Q: How does a nanobody grip a patch that mixes greasy side chains, acidic side chains and exposed backbone? The target is the Ner winged helix-turn-helix DNA-binding domain-containing protein, or perhaps one domain of it. Here are the two starting sequences.

Target: MGMIWTKPKIKCALEERGMTLTGLADLNGINPSVMRNVWTRGSRGAEKALAEFLDVKPAELFPDRYPIRKSRLLSKENEALIERAKAQRAADNGCAA

Starting nanobody: QVQLVESGGGLVQAGGSLKVSCAASGRTFKYLYLAWFRQAPGKEREFVSGIDGLRKTHYADSVKGRFTISRDNTKNTVSLQMDSLKPEDTAVYYCAALRYFTKDTDLESNYDYWGQGTQVTVSS

The predicted pose of the binder on its target:
Amino acid sequence: MGMIWTKPKIKCALEERGMTLTGLADLNGINPSVMRNVWTRGSRGAEKALAEFLDVKPAELFPDRYPIRKSRLLSKENEALIERAKAQRAADNGCAA
Amino acid sequence: QVQLVESGGGLVQAGGSLKVSCAASGRTFKYLYLAWFRQAPGKEREFVSGIDGLRKTHYADSVKGRFTISRDNTKNTVSLQMDSLKPEDTAVYYCAALRYFTKDTDLESNYDYWGQGTQVTVSS
Repeated sequence: MGMIWTKPKIKCALEERGMTLTGLADLNGINPSVMRNVWTRGSRGAEKALAEFLDVKPAELFPDRYPIRKSRLLSKENEALIERAKAQRAADNGCAA
Repeated sequence: QVQLVESGGGLVQAGGSLKVSCAASGRTFKYLYLAWFRQAPGKEREFVSGIDGLRKTHYADSVKGRFTISRDNTKNTVSLQMDSLKPEDTAVYYCAALRYFTKDTDLESNYDYWGQGTQVTVSS
């Protein structure tokens, strides 16, 4: 059973290590607004930077965003057909969050 | 773990310049606070200069204006350019690293990793 990373806990961990979201963005060449919006918008770069700094996997910090998918939620009527076709597809990874 | 290896020490005339470098191995370099300490014969080890991952720098008053610290996050090195050297700068120079930015960075007991040191000798 691993630790559950919530937004407050992630922010606390950054503060304990003397790091800010803006600082982390600068270190990684990420737009500060992209880093600040990481809580509400998916950003592989921002998520990777947080995970790398905290020495964990991105999926541990943002379990609802991984594994990465190619497309957003498909229409309900088409989901079953795509599953049966076994075609390579990206499952929707963030539309309903 | 992080290993630190200094290089570039040597003998130089007073008023001259010398650059010492420190190569780091191990975990992600850009998140380390890196510092130079020095120890002259018969004296306690003292803070010289430090630099964080955002390149904010700190200098001991005795070297401010003469020494310049820099880091290269691509090569995992930190360097100390020492200009206008004086005989009192003669010391063994140590590279040190601190994983967490919240600690007092001029207190040597807070540093997690240390190099073996490189000798700098300034002749009069």

A: Each feature asks for different chemistry. The target's Leu24, Leu27 and Phe53 favor greasy or aromatic partners, Glu15, Glu16 and Glu52 favor positive charge, and Asn28 and the bare backbone near Gly18 need hydrogen-bonding partners. Structures and outcomes alike are computed here, not measured, so experiments might disagree. Numbering simply counts along each chain.

In the starting model, CDR1 supplies Arg27, salt-bridged to Asp55; Lys30, hydrogen-bonded to Asn28 and salt-bridged to Glu52; and Tyr31, which packs against Leu24, Leu27, Glu52 and Phe53 and hydrogen-bonds to Asn28 and Glu52. Leu54 in CDR2 covers Gly23, Asp26 and Leu27. In CDR3, Tyr100 lies against Arg17, while Phe101 pairs backbone to backbone with Arg17 and packs on Met19. This design is the first running best.

Q: Take Lys30 to Arg in CDR1 with Phe101 to Val in CDR3. What happens?

A: The pair is predicted to be harmless, with affinity about level, so the running best stays as it is. Arg30 keeps both of Lys30's contacts, to Asn28 and Glu52. Val101 loses the backbone pairing with Arg17 and the packing on Met19, while the binder's Tyr100 gains packing on Phe53. These shifts may roughly cancel.

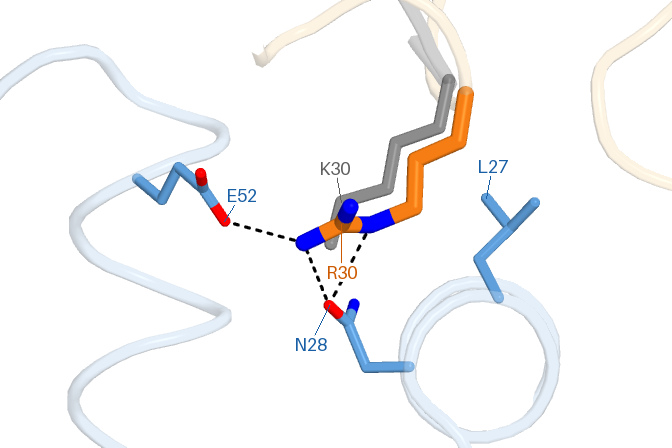
Close-up of Lys30 to Arg, with the old side chain gray, the new one orange, and the target's Leu27, Asn28 and Glu52 blue. Dashes in these pictures mark polar contacts in a single prediction; some don't hold up in repeat predictions, and the text doesn't count them.

Q: Next, four changes in CDR3: Arg99 to Lys, Tyr100 to Asn, Thr102 to Asn and Glu108 to Pro?

A: This variant is predicted to improve binding, and all four changes carry forward. Asn100 still packs on Arg17, and its side chain adds a hydrogen bond to the backbone of Glu16. Asn102 hydrogen-bonds to the backbone of Glu15 and Glu16, where Thr102 made only glancing contact. Lys99 grazes Arg17, and Pro108 touches nothing. Polar amide side chains probably suit this exposed backbone, but no single change can be credited.

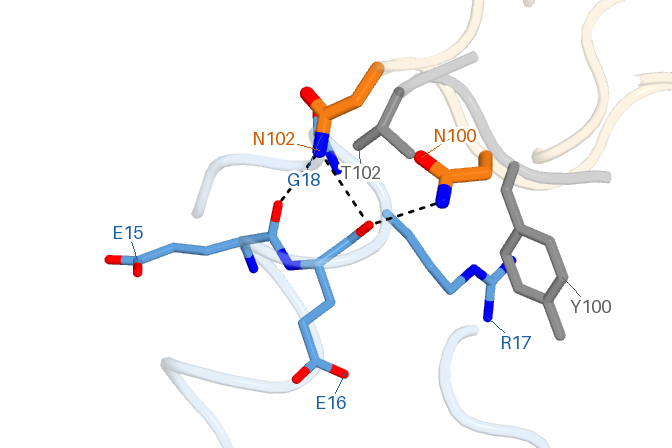
Close-up of Tyr100 to Asn and Thr102 to Asn, with the target's Glu15, Glu16, Arg17 and Gly18.

Q: Now Lys30 to Arg again, joined by Leu98 to Ser and Phe101 to Trp in CDR3?

A: Predicted binding is stronger, and all three changes join the running best. Arg30 keeps its bonds to Asn28 and Glu52 and adds packing on Leu27. Trp101 retains the backbone pairing with Arg17 and the packing on Met19, and also reaches Leu27. Asn102 loses its bond to Glu16, and Ser98, like Leu98, has no contact. Trp's larger aromatic surface may contribute, though the changes are not separated.

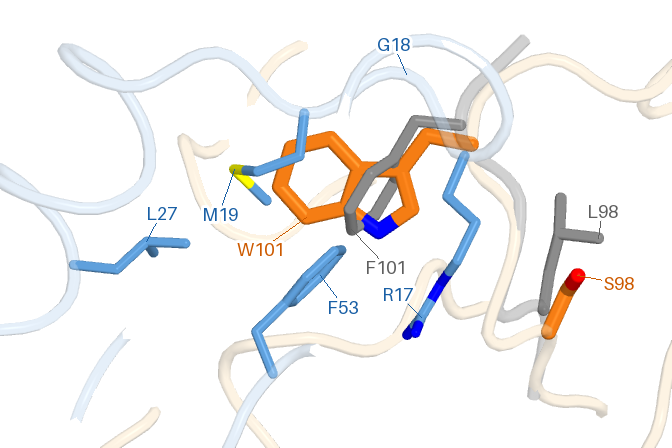
Close-up of Phe101 to Trp and Leu98 to Ser, with the target's Arg17, Gly18, Met19, Leu27 and Phe53.

Q: What about Arg30 to Leu with Asn102 to Tyr?

A: Predicted affinity decreases sharply, and neither change is kept. Leu30 still packs on Leu27 but loses the hydrogen bond to Asn28 and the salt bridge to Glu52. Tyr102 keeps a bond to the backbone of Glu15 and gains one to Glu16, yet no longer packs on Arg17 and Gly18. The likelier problem is that uncharged Leu cannot answer Glu52; Tyr102's share is unclear.

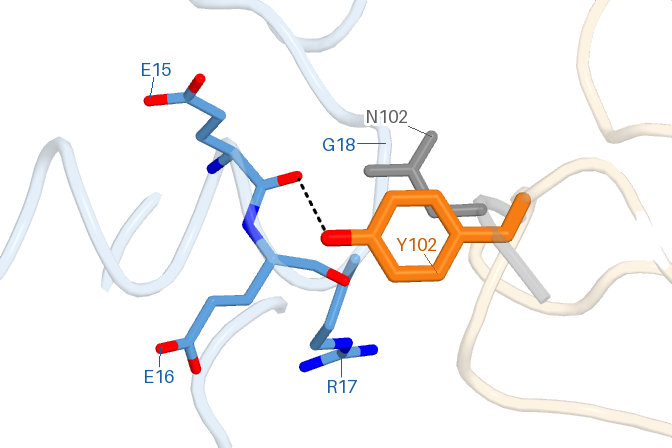
Close-up of Asn102 to Tyr, with the target's Glu15, Glu16, Arg17 and Gly18.

Q: And a CDR3 stretch changed together: Lys99 to Arg, Asn100 to Phe, Trp101 to Leu and Asn102 to Glu?

A: A large predicted loss; the running best stands. The model finds no placement it trusts, so the new contacts cannot be read. At stake are Lys99's backbone bond to Arg17, the side-chain bonds of Asn100 and Asn102 to the backbone of Glu16 and Glu15, and Trp101's packing on Met19 and Leu27. Glu102 may be repelled by the nearby acidic residues, but four changes are entangled.

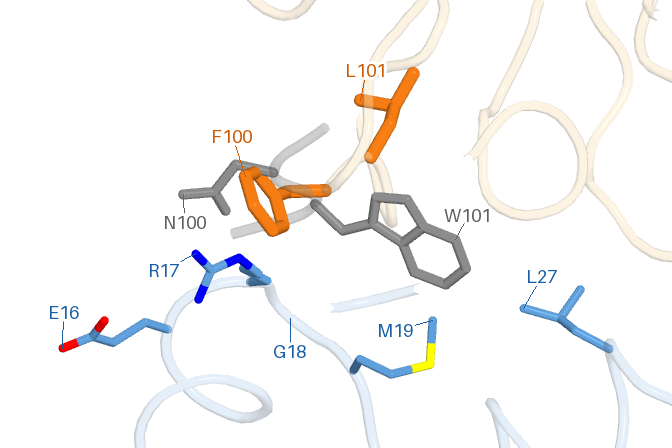
Close-up of Asn100 to Phe and Trp101 to Leu, with the target's Glu16, Arg17, Gly18, Met19 and Leu27.

Q: Consider Arg55 to Gly in CDR2 with Asp104 to Arg in CDR3.

A: The pair is predicted to be helpful, and both changes carry forward. None of the four side chains, old or new, has a steady contact with the target. The contacts therefore do not explain the gain.

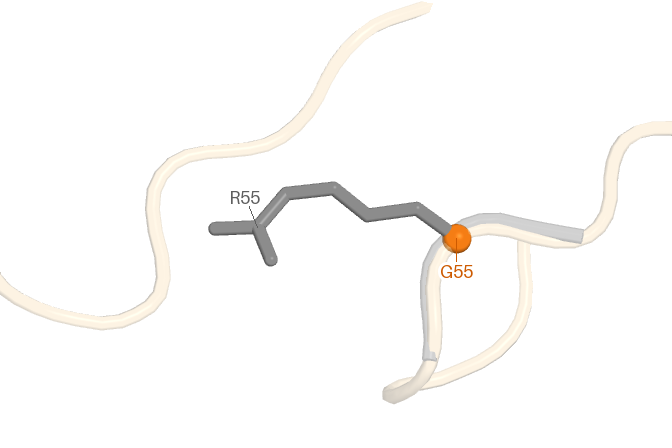
Close-up of Arg55 to Gly, with no target residue near enough to be drawn.

Q: Suppose CDR1 takes Arg27 to Tyr, Arg30 to Asn and Tyr31 to Lys, while CDR2 takes Gly53 to Glu?

A: This is predicted to impair binding severely, so nothing is kept. In the running best, Arg27 now salt-bridges Glu52, despite sitting near the like-charged Lys48. Arg30 and Tyr31 hold Leu27, Asn28 and Glu52, Tyr31 also covers Leu24 and Phe53, and Gly53 just grazes Leu27. The variant has no reliable pose. Lys31 lacks the aromatic ring that suits those greasy residues, which may be part of the trouble.

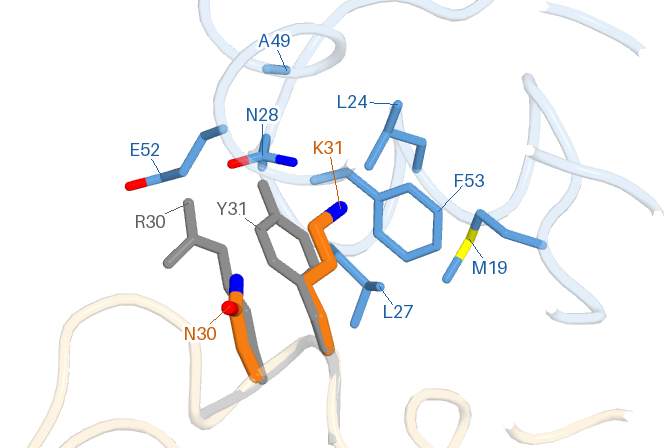
Close-up of Tyr31 to Lys and Arg30 to Asn, the variant laid onto the earlier design's pose, with the target's Met19, Leu24, Leu27, Asn28, Ala49, Glu52 and Phe53.

Q: How about Arg27 to Gly, Arg30 to Val, Leu54 to Ile and Asn100 to Asp?

A: Predicted binding is far weaker, and the running best is unchanged. Again the placement is too uncertain to read. Arg27 and Arg30 both salt-bridge Glu52 beforehand, Leu54 packs on Asp26 and Leu27, and Asn100 bonds to the backbone of Glu16. Removing two positive charges facing Glu52 is a plausible cause, though not an isolated one.

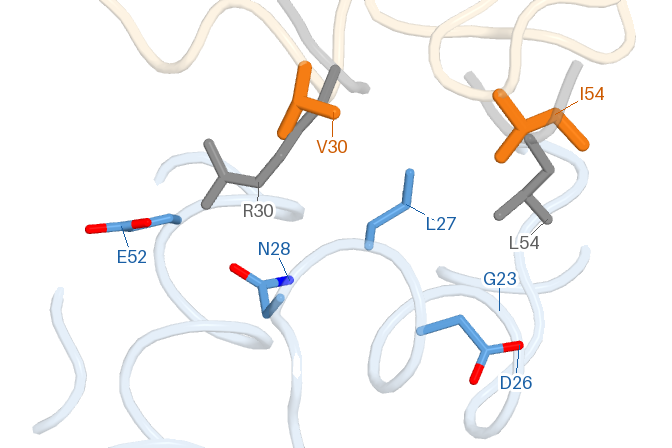
Close-up of Arg30 to Val and Leu54 to Ile, with the target's Gly23, Asp26, Leu27, Asn28 and Glu52.

Q: Three CDR1 changes, then: Thr28 to Asn, Arg30 to Phe and Tyr31 to His?

A: Predicted affinity falls a long way, and all three are dropped. Thr28 only brushes Glu52, so less seems to rest on it than on Arg30 and Tyr31, which grip Leu27, Asn28 and Glu52. No dependable pose emerges. Phe30 offers greasy surface but no charge for Glu52, a likely weakness.

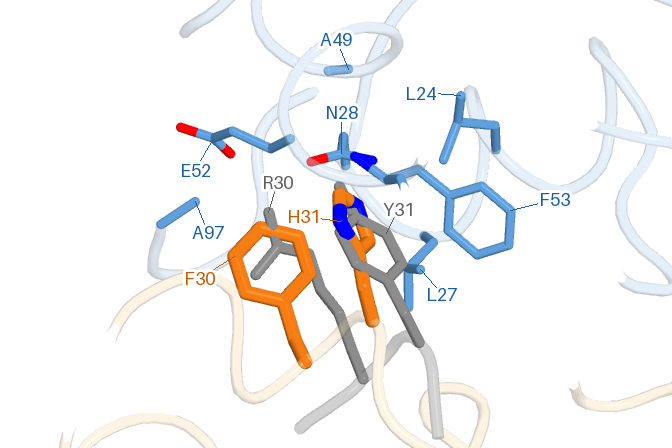
Close-up of Tyr31 to His and Arg30 to Phe, with the target's Leu24, Leu27, Asn28, Ala49, Glu52, Phe53 and Ala97.

Q: What if only Arg27 to Asn and Arg30 to Leu are made?

A: The pair is predicted to be very harmful and is not kept. This time the pose is readable. Asn27 has no steady contact, and Leu30 keeps only its packing on Leu27. Both salt bridges to Glu52 are gone, as is Arg30's hydrogen bond to Asn28. Lost charge pairing probably matters here, though the two positions cannot be separated.

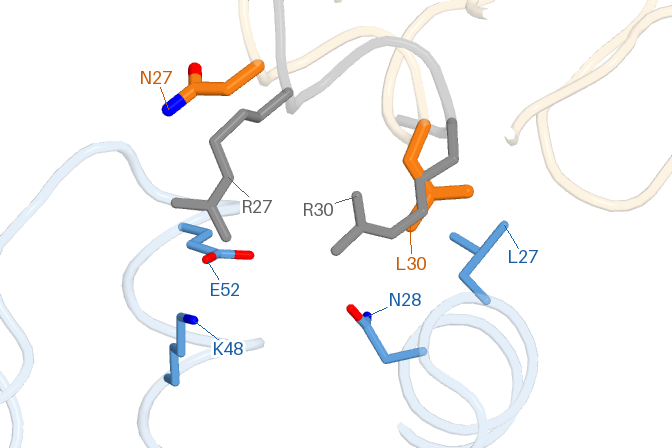
Close-up of Arg30 to Leu and Arg27 to Asn, with the target's Leu27, Asn28, Lys48 and Glu52.

Q: Try Arg27 to Asn with Tyr31 to Ile and, in CDR3, Asn102 to Ser.

A: Another large predicted loss, leaving the running best in place. The model gives no trustworthy pose. Ile31 is greasy, but its side chain cannot form the hydrogen bonds Tyr31 makes to Asn28 and Glu52, which may count against it. Arg27's salt bridge to Glu52 and Asn102's bonds to the backbone of Glu15 and Glu16 are also at risk.

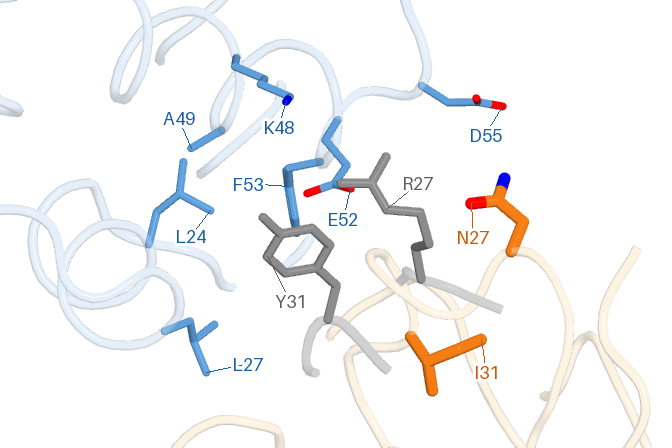
Close-up of Tyr31 to Ile and Arg27 to Asn, the variant laid onto the earlier design's pose, with the target's Leu24, Leu27, Lys48, Ala49, Glu52, Phe53 and Asp55.

Q: And Arg30 to Lys with Asn100 to Leu?

A: Predicted binding is weaker, plainly but not drastically, and neither change is adopted. Lys30 keeps the hydrogen bond to Asn28 but loses the packing on Leu27 and the salt bridge to Glu52. Leu100 still packs on Arg17, yet its side chain cannot hydrogen-bond to the backbone of Glu16 as Asn100 does, a probable cost. Lys99's backbone bond to Arg17 disappears too.

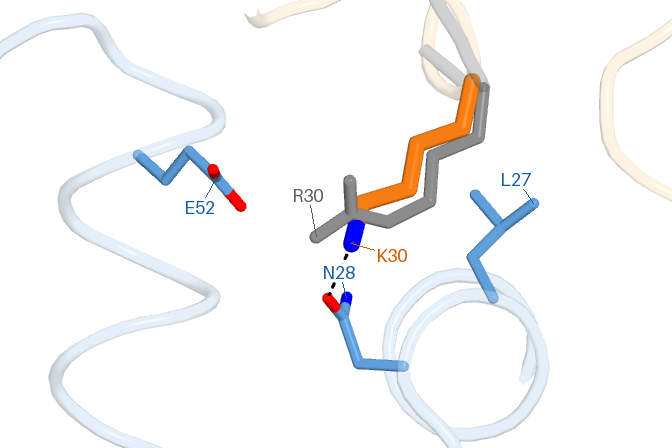
Close-up of Arg30 to Lys, with the target's Leu27, Asn28 and Glu52.

Q: Arg30 to Lys once more, now with Leu34 to Met in CDR1?

A: This variant is predicted to improve binding, and both changes carry forward. Lys30 keeps its packing on Leu27 and its bond to Asn28, though not the salt bridge to Glu52. Neither Leu34 nor Met34 touches the target, so the contacts leave the gain unexplained. Lys30 is evidently tolerable, which hints that Leu100 caused the previous loss, unless Met34 compensates.

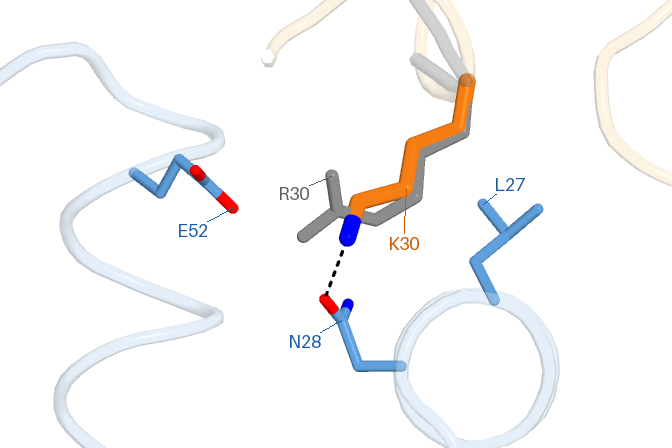
Close-up of Arg30 to Lys in the variant that also carries Leu34 to Met, with the target's Leu27, Asn28 and Glu52.

Q: Now Lys30 to Ile, with Gly53 to His and Leu54 to Glu in CDR2?

A: Predicted affinity drops heavily, and the running best holds. No confident placement comes back. Lys30 packs on Leu27 and bonds to Asn28 beforehand, and Leu54 also packs on Leu27. A charged Glu54 is a poor match for that greasy residue, which may explain some of the loss.

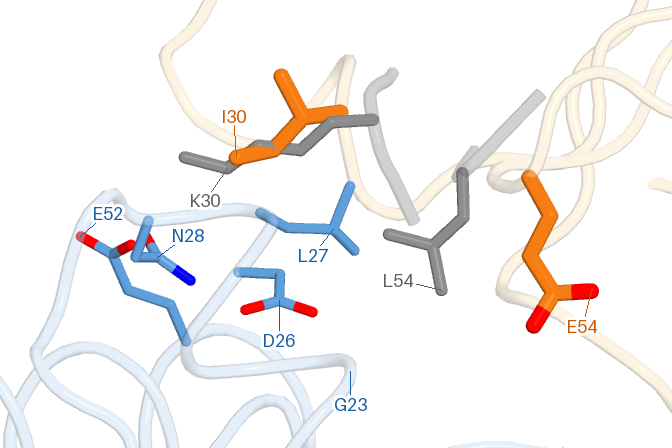
Close-up of Lys30 to Ile and Leu54 to Glu, with the target's Gly23, Asp26, Leu27, Asn28 and Glu52.

Q: In CDR3, what do Asn100 to Leu, Thr105 to Val, Pro108 to Glu and Asn110 to Ser do together?

A: They bring a plain predicted loss, and none is kept. Positions 105, 108 and 110 have no steady contact before or after. Leu100 packs on Arg17 but again gives up the bond to Glu16's backbone, the likeliest cause. Lys99's backbone bond to Arg17 goes as well, while Trp101 gains packing on Leu27.

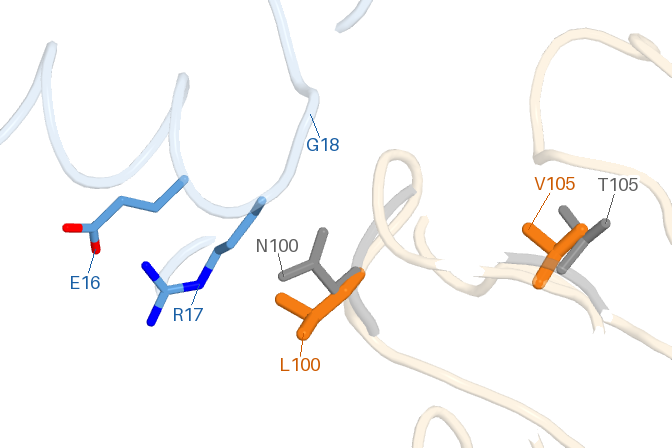
Close-up of Asn100 to Leu and Thr105 to Val, with the target's Glu16, Arg17 and Gly18.

Q: One change per loop: Tyr31 to Asn, Leu54 to Phe and Lys99 to Glu?

A: Binding is predicted to be badly impaired, so the running best stays. The pose is not reliable enough to show new contacts. Asn31 lacks the aromatic surface that Tyr31 lays against Leu24, Leu27 and Phe53, a reasonable suspect. Phe54 and Glu99 are untested alone.

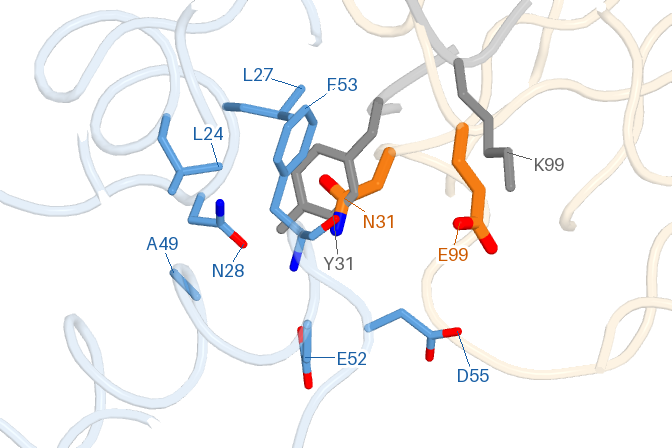
Close-up of Tyr31 to Asn and Lys99 to Glu, with the target's Leu24, Leu27, Asn28, Ala49, Glu52, Phe53 and Asp55.

Q: What follows from Asn100 to Leu, Asn102 to Thr and Asp106 to Pro?

A: A severe predicted loss, with nothing carried forward. Leu100 loses the bond to Glu16's backbone, and Thr102 loses the one to Glu15's, merely skimming Gly18. Arg27's salt bridge to Glu52 and Lys30's packing on Leu27 also vanish. Trp101 gains a bond to Gly18's backbone and packing on Gly23 and Leu27, apparently too little to compensate. Position 106 makes no contact.

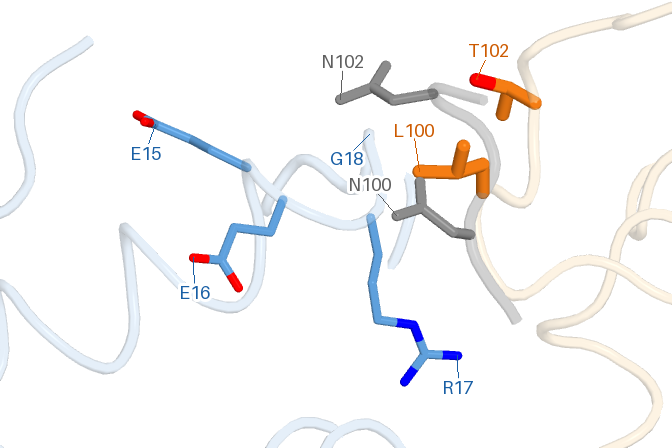
Close-up of Asn100 to Leu and Asn102 to Thr, with the target's Glu15, Glu16, Arg17 and Gly18.

Q: And Lys99 to Asn with Asn102 to His?

A: Predicted binding is much weaker, and the running best is retained. Asn99 only grazes Arg17, without Lys99's backbone bond. His102 skims Glu16, losing Asn102's bond to the backbone of Glu15 and its packing on Gly18. Trp101 gains packing on Leu27. The lost hydrogen bonds are the probable reason, but the two changes are not separated.

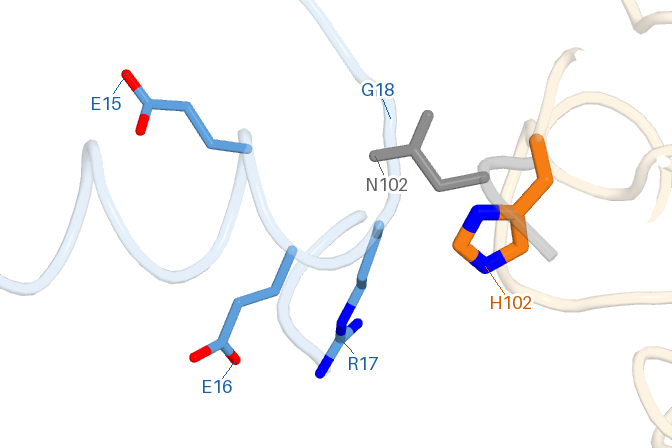
Close-up of Asn102 to His, with the target's Glu15, Glu16, Arg17 and Gly18.

Q: Which design comes out on top?

A: The one completed by Leu34 to Met, with Lys back at position 30. It is predicted to bind far more strongly than the start, from which it differs by Leu34 to Met, Arg55 to Gly, Leu98 to Ser, Arg99 to Lys, Tyr100 to Asn, Phe101 to Trp, Thr102 to Asn, Asp104 to Arg and Glu108 to Pro.

Final nanobody: QVQLVESGGGLVQAGGSLKVSCAASGRTFKYLYMAWFRQAPGKEREFVSGIDGLGKTHYADSVKGRFTISRDNTKNTVSLQMDSLKPEDTAVYYCAASKNWNKRTDLPSNYDYWGQGTQVTVSS

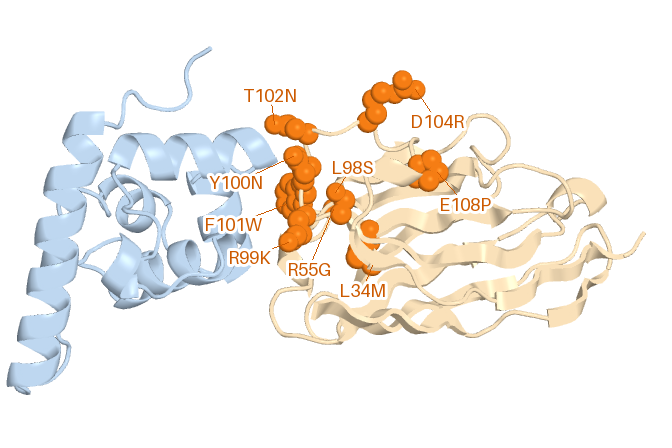
The whole final complex, target pale blue and binder pale orange, with the side chains that differ from the start as orange spheres.

Q: So what does this target want from a binder?

A: The predictions favor a positive, hydrogen-bonding CDR1 around a central aromatic. Arg27 pairs with Glu52, and every replacement tried there comes with a large loss. Position 30 accepts Lys or Arg, which reach Asn28 and Leu27; Asn and the greasy residues tried there all accompany large losses. Tyr31 combines ring packing with hydrogen bonds, and Lys, His, Ile and Asn all fare badly in its place, though always alongside other changes.

In CDR2, Leu54 suits Leu27; Ile, Glu and Phe appear only in variants that fail, so the fault is not pinned down.

In CDR3, the predictions favor Asn at 100 and 102, whose side chains bond to the backbone of Glu16 and Glu15. Leu100 accompanies a loss all three times. At 102, a hydrogen bond alone may not suffice, since Tyr keeps one in a failing variant. Trp101 adds broad packing on Met19, and Lys99 contributes through its backbone, so its side chain's role remains unclear.

Avoid trading away the charge facing Glu52 or the polar side chains facing bare backbone for extra grease. Finally, changes away from the interface, such as those at 34, 55 and 104, can accompany predicted gains that contacts do not explain, so they deserve testing one at a time.